Side-chain requirements of a nanobody directed at SKIP4

The site considered here, on the Arabidopsis thaliana F-box/kelch-repeat protein SKIP4, poses a problem of mixed chemistry. Its strands and loops place nonpolar side chains among acidic and basic ones, and a binder that displaces water from such a surface must compensate the polar groups it covers. Every structure and binding outcome described below comes from computational prediction rather than measurement.

The target sequence is: MACIVEDPQRAGQSNETQIALISGVPDDISKSCLARVPREYHMAMKCVSRRWRDFVCSDEMCDYRNEFNLAESWIYALCRDISGGVFLHMLNPFSSRRSWKRINDYPYIPMREGMGFAVLGKRLFVLGGCGWLEDATDEIYCYDAAMNTWFDVVPPLSTKRCYFACETLDGKIIAIGGLGLNPNAKRTWDIYDPLTRTCKSCSDVNIVPEMEDSFVMDGRIYIRGGVGGSSTAVYSASSGIWERMDDDMASGWRGPAVVVAGDLYVLDQTFGAKLTMWCKDTRMWIHIGKLSQLVMKQPCRLVSIGNSIFVIGKDCSTVVIDVENVRKNKMNGVMVCSSIPKTWDDDIDVISCKSVAI

The starting binder, a 122-residue nanobody, is: QVQLQESGGGLVQPGGSLRLSCAASGFTFSTHEMSWVRQAPGEGREWVSAISGSGGSTYYADSVKGRFTIARDNVKNTLYLLMDSLKSDDTAVYYCARSTWKWGNMRLMDIWGQGTQVTVSS

This is the structural model for those sequences.
Amino acid sequence: MACIVEDPQRAGQSNETQIALISGVPDDISKSCLARVPREYHMAMKCVSRRWRDFVCSDEMCDYRNEFNLAESWIYALCRDISGGVFLHMLNPFSSRRSWKRINDYPYIPMREGMGFAVLGKRLFVLGGCGWLEDATDEIYCYDAAMNTWFDVVPPLSTKRCYFACETLDGKIIAIGGLGLNPNAKRTWDIYDPLTRTCKSCSDVNIVPEMEDSFVMDGRIYIRGGVGGSSTAVYSASSGIWERMDDDMASGWRGPAVVVAGDLYVLDQTFGAKLTMWCKDTRMWIHIGKLSQLVMKQPCRLVSIGNSIFVIGKDCSTVVIDVENVRKNKMNGVMVCSSIPKTWDDDIDVISCKSVAI
Amino acid sequence: QVQLQESGGGLVQPGGSLRLSCAASGFTFSTHEMSWVRQAPGEGREWVSAISGSGGSTYYADSVKGRFTIARDNVKNTLYLLMDSLKSDDTAVYYCARSTWKWGNMRLMDIWGQGTQVTVSS
């Protein structure tokens, strides 16, 4: 289950008489019909009635769509403009006119760096970070992609952190390491569960203070950190223990990484942008292909949907790579690519990208 | 018209106590969850406590659990926050708010009061 088991609840009761979702149709049938409507129309559905808005925003609808393989993944990019303002862009990759759209700037997220960005169900979390000459913060902002709004109150992290690894695993957000004037952040990690507000701070000598990159694969969090990415570590959810990363796997992790259907892909940026894939069976990196420097400006971020890798760079300029043939045939060869235009706003840095399935 | 108005803030010494009140009007008070939220200077909003419409369920942030008590009087349409064992960290503007949605301890609010200042200093 990719979603949180507890539904959002109305915090009070309405005195309004309950009316049918669709006149003359039992509610269970109506819900089945509404849950099958493509996500691009969900905003319009919220304008039909209070009951439609509540259902569209509910975990019940999200759970139905996941159960019946109707969920649609959209991409969200955490961005910073030239003034230092932090905001989100959103991309519907299934639209005929694939373009990035800026999400409402409210609430205004303070100008910060080194923030975590994680997804839990239909919700995006922006965690921690620090301002210029300021200590790290424990503040969290939460955007609900079904409600299309920011929560007004979000419980904070237990430890103030910036420049830390931040990943979702087993329905919880895990914040690892980082920097700050508080020495407790360095070799510690928190498990953040917004339902129980359980935030447990632990330490491990394998955690390095400065985190460069991370990914989740096979129930494990892989972390690269230290000076120049020289240190790696693996957190195993099943054992709760930090383990050593395979040396051959670590040696090829020289750029942003993404997991597609259980297979690790890395955009190796050493000499131009080369897409490589880790082959578990042979314990070798397989060259997939190169990206033109004219198309991709560094730094860039990776996110996957299905068999597609989205390479997102400056101004949200995007290249889409289809790796279906590689996964089926393990072929070295030509990548099928397409592009998505940059945003209208110039000079936008992309901090992190995640996908949300609803 | 829906209104929330807080009162009872002030200056208090560490270890002291205060009682905050929030008068509600313009809606059926007894059917809505109510929350206290505070904001210290230069910081974000922090949820403090919530109470169900009936008063049967109460919820507290870890930072105030055991020291603060939320209560409501559905006859007088008034929300209360009894604050004991106050610390300098409790200095903030305290807001009364009506919750519309919750998920765990996260809240979405539709109506806010003007706030009342609580200052804890020697």

Numbering runs sequentially along each chain and follows no antibody scheme. Each mutant is made from, and compared with, the current lead. Initially this is the starting nanobody, which has no reliably predicted placement on SKIP4.

1. With T28L, in CDR1, the modelled complex seems about as tightly bound as before. Neither the small, polar threonine nor the larger, nonpolar leucine gives a dependable pose, so there are no contacts to interpret. The replacement is not kept.

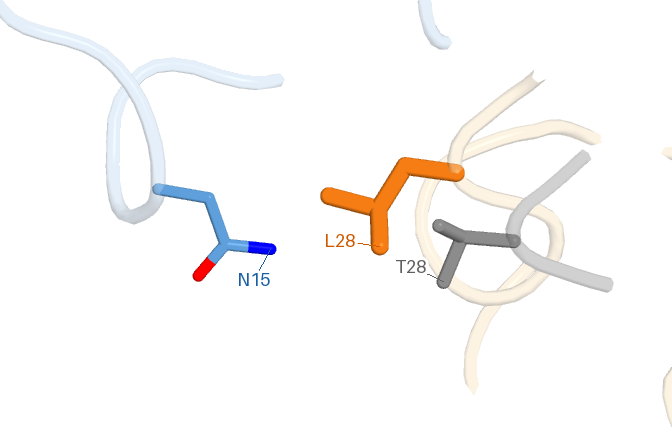
T28L is shown with target Asn15, with the old side chain in gray, the new one in orange and the target residue in blue. Only one of the repeated predictions is pictured each time, with dashes for its possible hydrogen bonds; the text goes by what most predictions agree on, which may be fewer bonds.

2. W101H, in CDR3, makes predicted binding weaker. Histidine offers a smaller, more polar ring than tryptophan, but with both poses uncertain, the loss cannot be traced to any interaction. Trp101 stays.

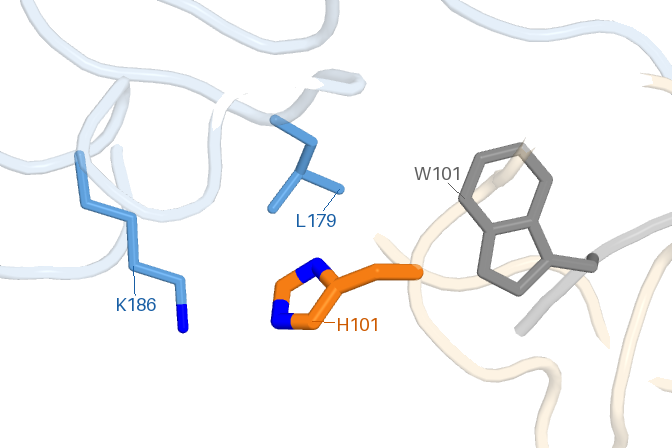
W101H is shown with target Leu179 and Lys186, the old binder overlaid on the new pose.

3. With G104F applied, binding to the target is expected to be reduced. Phenylalanine adds bulk to CDR3 and restricts backbone conformations open to glycine, though neither design is placed firmly enough to show whether this matters. The current lead is unchanged.

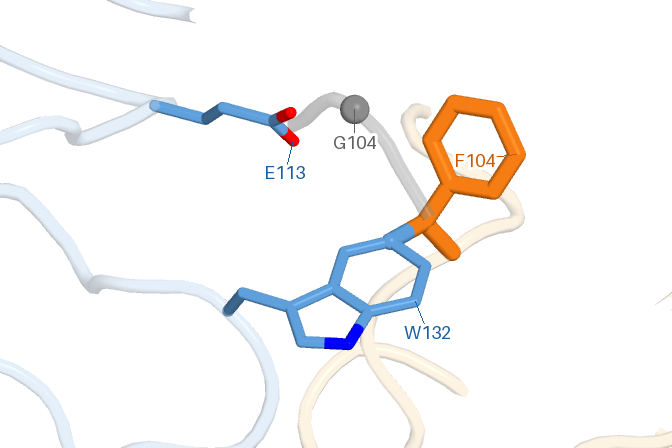
G104F is shown with target Glu113 and Trp132, the old binder overlaid on the new pose.

4. With W101Y, the predicted complex seems far more tightly bound. The nanobody now takes a defined position, in which its Tyr101 hydrogen-bonds to target Arg123 and rests against target Met147 and Phe151. Tyrosine plausibly suits this mixed patch because its ring covers nonpolar surface while its hydroxyl reaches the arginine, a geometry that neither tryptophan nor histidine reproduces. This mutant becomes the current lead.

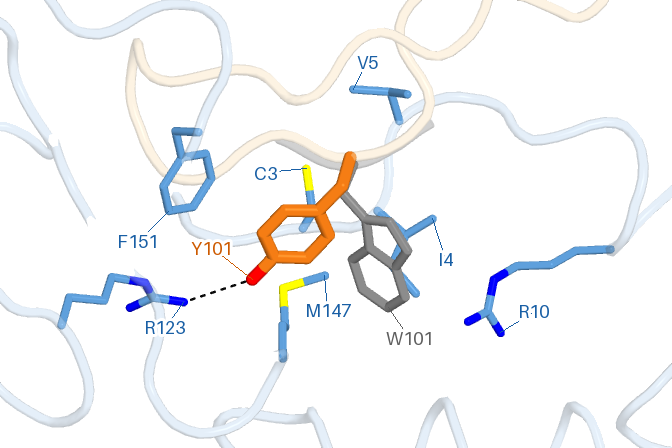
W101Y is shown with target residues including Arg123, Met147 and Phe151.

5. M106F makes computed binding much weaker. In the current lead, Met106 of CDR3 nestles among target Phe125, Cys142, Phe151 and Val154; with phenylalanine, the nanobody can no longer be placed reliably. Both residues are hydrophobic, so shape is the likely difficulty: a flexible chain can adapt where a rigid ring may not fit. Met106 is retained.

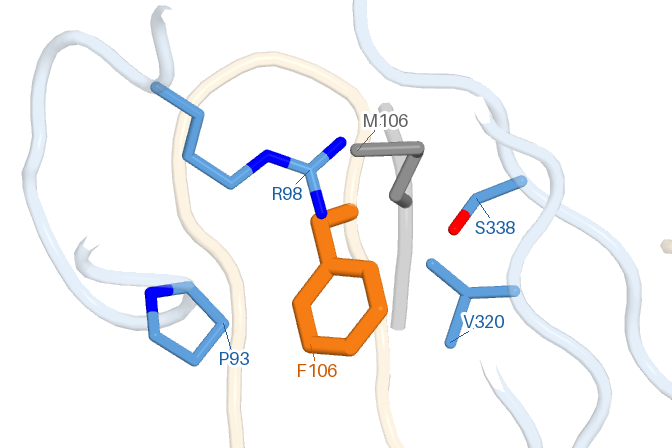
M106F is shown with target Pro93, Arg98, Val320 and Ser338, the old binder overlaid on the new pose.

6. With T31N, R107Y and M109F applied, binding is predicted to be enhanced. In CDR1, residue 31 trades a glancing contact with target Glu6 for one with Arg10. In CDR3, residue 107 keeps its main-chain hydrogen bonds with target Asp152 and Val153 but stops packing against the valine, while Phe109, like the methionine, lies against Asp152 and bonds to it through the backbone. Framework Val37 takes over from Trp47 against target Val153. These small differences do not clearly explain the gain, and no single replacement can be credited. All three are carried forward.

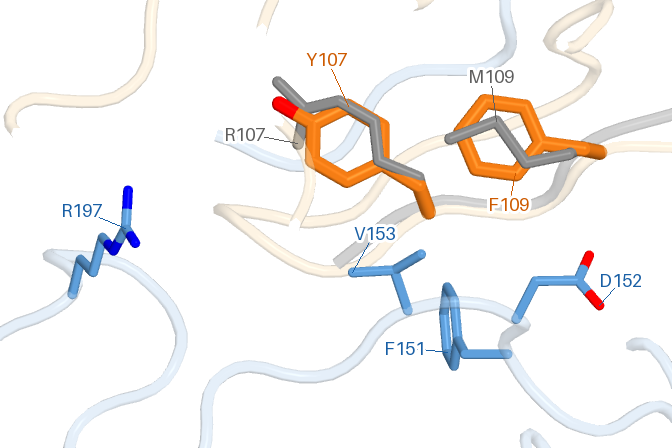
R107Y and M109F are shown with target Phe151, Asp152, Val153 and Arg197.

7. With N105K, the modelled complex seems about as tightly bound as the current lead. This CDR3 residue keeps its main-chain bond with target Pro194 and its contact with Pro155, but loses Arg197, an unlikely partner for another positive side chain. Elsewhere, binder Asn31 and Lys102 gain contacts near the target's N-terminus, while Phe109 ceases to pack against target Asp152. Gains and losses may cancel, and the replacement is not adopted.

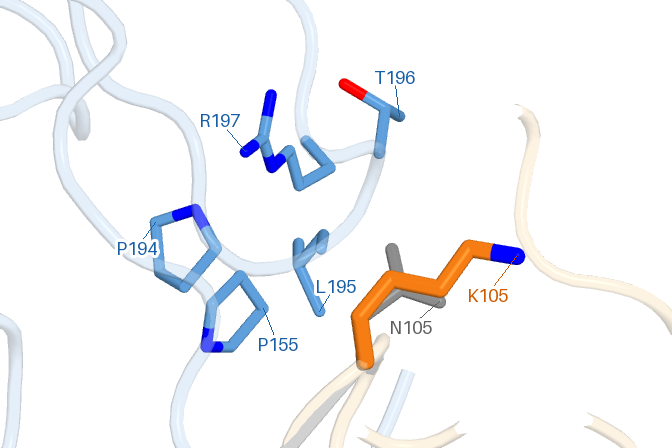
N105K is shown with target Pro155 and Pro194 through Arg197.

8. N31D makes predicted binding essentially no different. Whereas Asn31 only grazes target Arg10, Asp31 lies against Gly12 and forms main-chain bonds with Gly12 and Gln13 in a shifted pose. The shift also brings binder Glu33 close to target Glu6 and removes the packing of binder Phe109 against target Asp152. Repulsion and lost packing may offset the new bonds, and Asn31 stays.

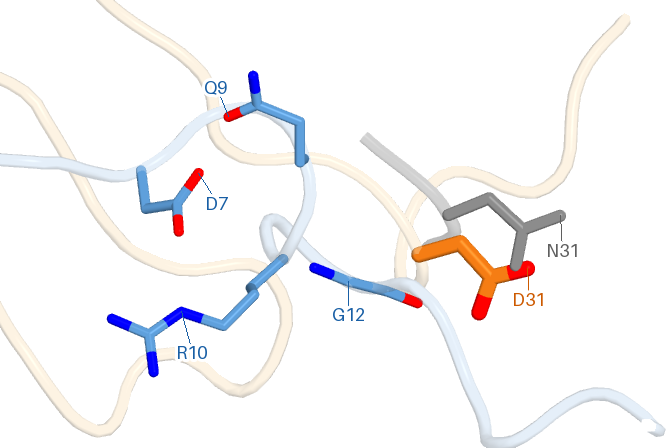
N31D is shown with target Asp7, Gln9, Arg10 and Gly12.

9. With N31T, Y107T and F109M applied, binding is expected to be sharply reduced. Thr31 is peripheral, and Thr107 and Met109 preserve the backbone bonds to the target strand. The pose shifts, however, and framework Arg45 loses its salt bridge with target Asp152, Gly44 its bond to target Glu139, and Val37 its contact with target Val153. Since this sequence differs from mutant 4 only at position 107, a short, branched threonine may support that arrangement poorly, although both reversions could contribute to the drop. The current lead stands.

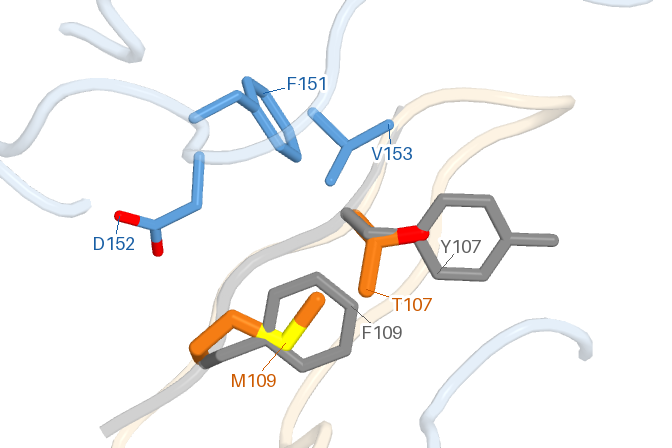
Y107T and F109M are shown with target Phe151, Asp152 and Val153.

10. With N31T, Y101K and F109M, the computed complex seems far more loosely bound. No dependable pose remains. Thr31 and Met109 are compatible with a defined pose in mutant 4, so suspicion falls on Lys101, which removes the ring from target Met147 and Phe151 and would put a positive charge beside Arg123. None of these replacements is kept.

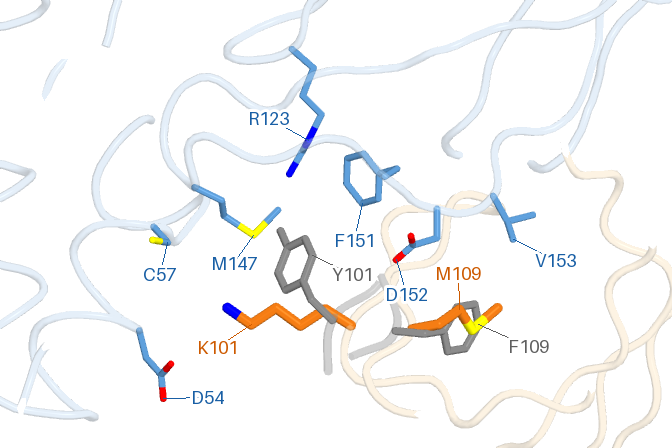
Y101K and F109M are shown with target residues including Arg123, Met147, Phe151 and Asp152.

11. N31T, Y107L and F109M together make predicted binding much weaker. The nanobody docks differently: its residues 107 and 109 leave target Asp152 and Val153 for main-chain bonds with Met335, Cys337 and Ser339, and its Thr31 has no consistent partner. As in mutant 9, which shares the two reversions, the side chain at 107 appears to matter even though its hydrogen bonds come from the backbone. The current lead is retained.

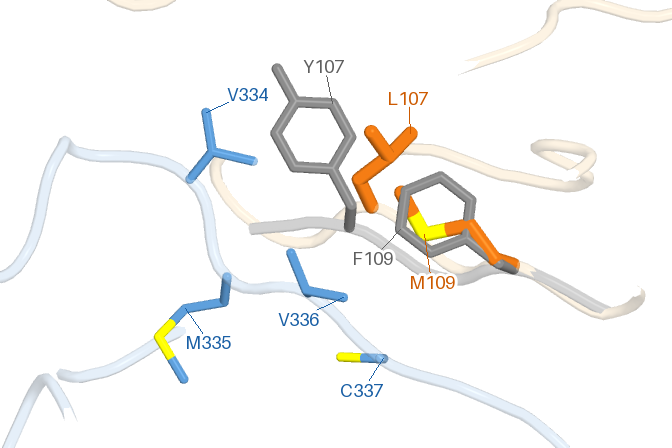
Y107L and F109M are shown with target Val334 through Cys337, the old binder overlaid on the new pose.

12. With S99Y and N105F applied, both in CDR3, binding is predicted to be greatly enhanced. Ser99 has no persistent contact, whereas Tyr99 hydrogen-bonds to target Asp7 and lies against Asp7 and Arg10. Phe105 keeps the main-chain bond with target Pro194 and the contact with Arg197, exchanging Pro155 for Leu195 and Thr196. Binder Tyr107 also settles against target Val153. Both new rings probably cover surface beyond the reach of the smaller residues, but their contributions cannot be separated. This mutant becomes the current lead.

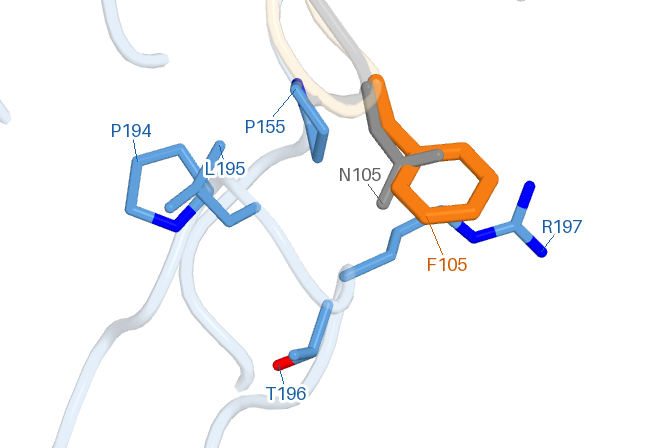
N105F is shown with target Pro155 and Pro194 through Arg197.

13. With Y99E and W103D, the modelled complex seems much more loosely bound. Glu99 gives up target Asp7 and Arg10 and merely brushes Pro8. Binder Trp103 spans target Leu120, Arg123, Phe151, Pro194 and Leu195; in the shifted pose, Asp103 retains Arg123 and Leu195, forming a salt bridge with the arginine but approaching the like-charged Asp59. The ion pair apparently cannot repay the combined loss of aromatic packing, and both replacements are discarded.

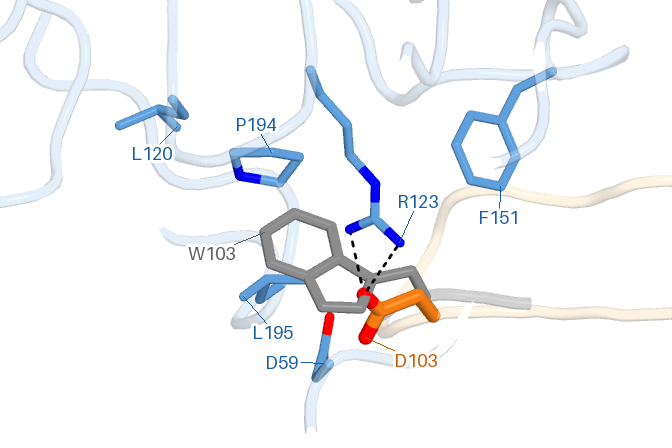
W103D is shown with target Asp59, Leu120, Arg123, Phe151, Pro194 and Leu195.

14. Y99D and Y101G make computed binding far weaker. Neither new residue holds a stable contact, so position 99 loses target Asp7 and Arg10, and position 101 loses Glu6, Arg123, Met147 and Phe151. The bond from framework Gly44 to target Glu139 also disappears. Aspartate is probably too short and too acidic for this spot, and glycine has no side chain to offer, but their shares of the loss are unresolved. Both tyrosines stay.

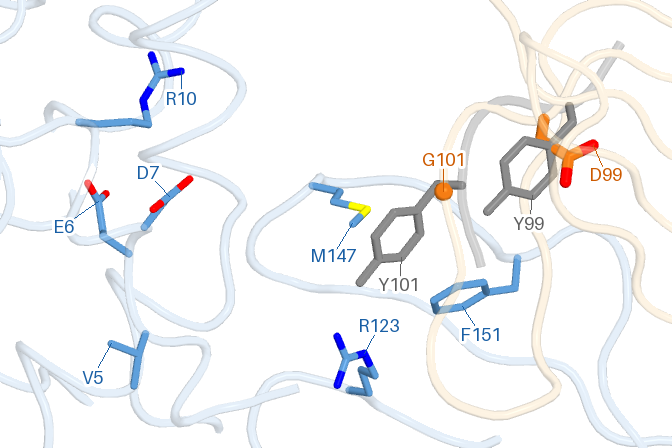
Y99D and Y101G are shown with target residues including Asp7, Arg10, Arg123, Met147 and Phe151.

The best design overall is mutant 12, which carries T31N, S99Y, W101Y, N105F, R107Y and M109F. Its interface is confidently modelled, and its predicted binding is far better than that of the starting nanobody.

Its sequence is: QVQLQESGGGLVQPGGSLRLSCAASGFTFSNHEMSWVRQAPGEGREWVSAISGSGGSTYYADSVKGRFTIARDNVKNTLYLLMDSLKSDDTAVYYCARYTYKWGFMYLFDIWGQGTQVTVSS

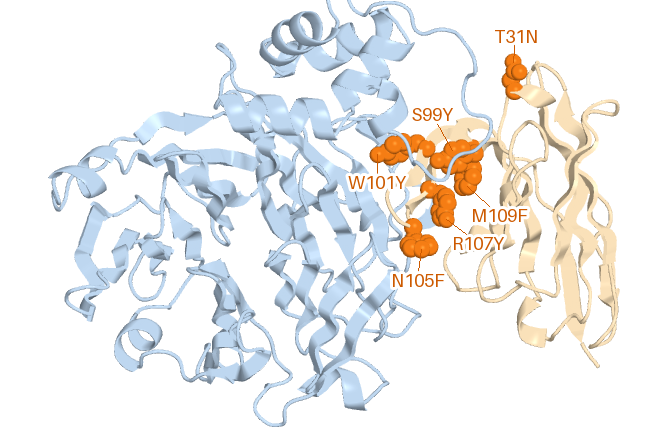
The whole final complex is shown with SKIP4 in pale blue, the nanobody in pale orange and the side chains that differ from the start as orange spheres.

The predictions favor an interface carried by an aromatic-rich CDR3. Tyrosines at binder positions 99 and 101 combine packing with hydrogen bonds to target Asp7 and Arg123, respectively. Trp103 and Phe105 provide broad rings against the target loop around Leu195, while flexible Met106 fits the hydrophobic cluster around target Phe125 and Phe151. Positions 107 and 109 bond through their backbones to the target strand at Asp152 and Val153, and fare best as tyrosine and phenylalanine among the combinations examined. Framework Val37, Gly44 and Arg45 support this arrangement, whereas the single replacements at CDR1 positions 28 and 31 make little difference.

The predictions disfavor phenylalanine at 106 and, in the starting background, at 104. They also disfavor tryptophan or histidine at 101, and combinations that put threonine or leucine at 107 or exchange the rings at 99, 101 and 103 for charged or very small residues. Despite its many charges, this site is predicted to reward well-fitted, uncharged side chains that supply a hydrogen bond where the target offers a partner.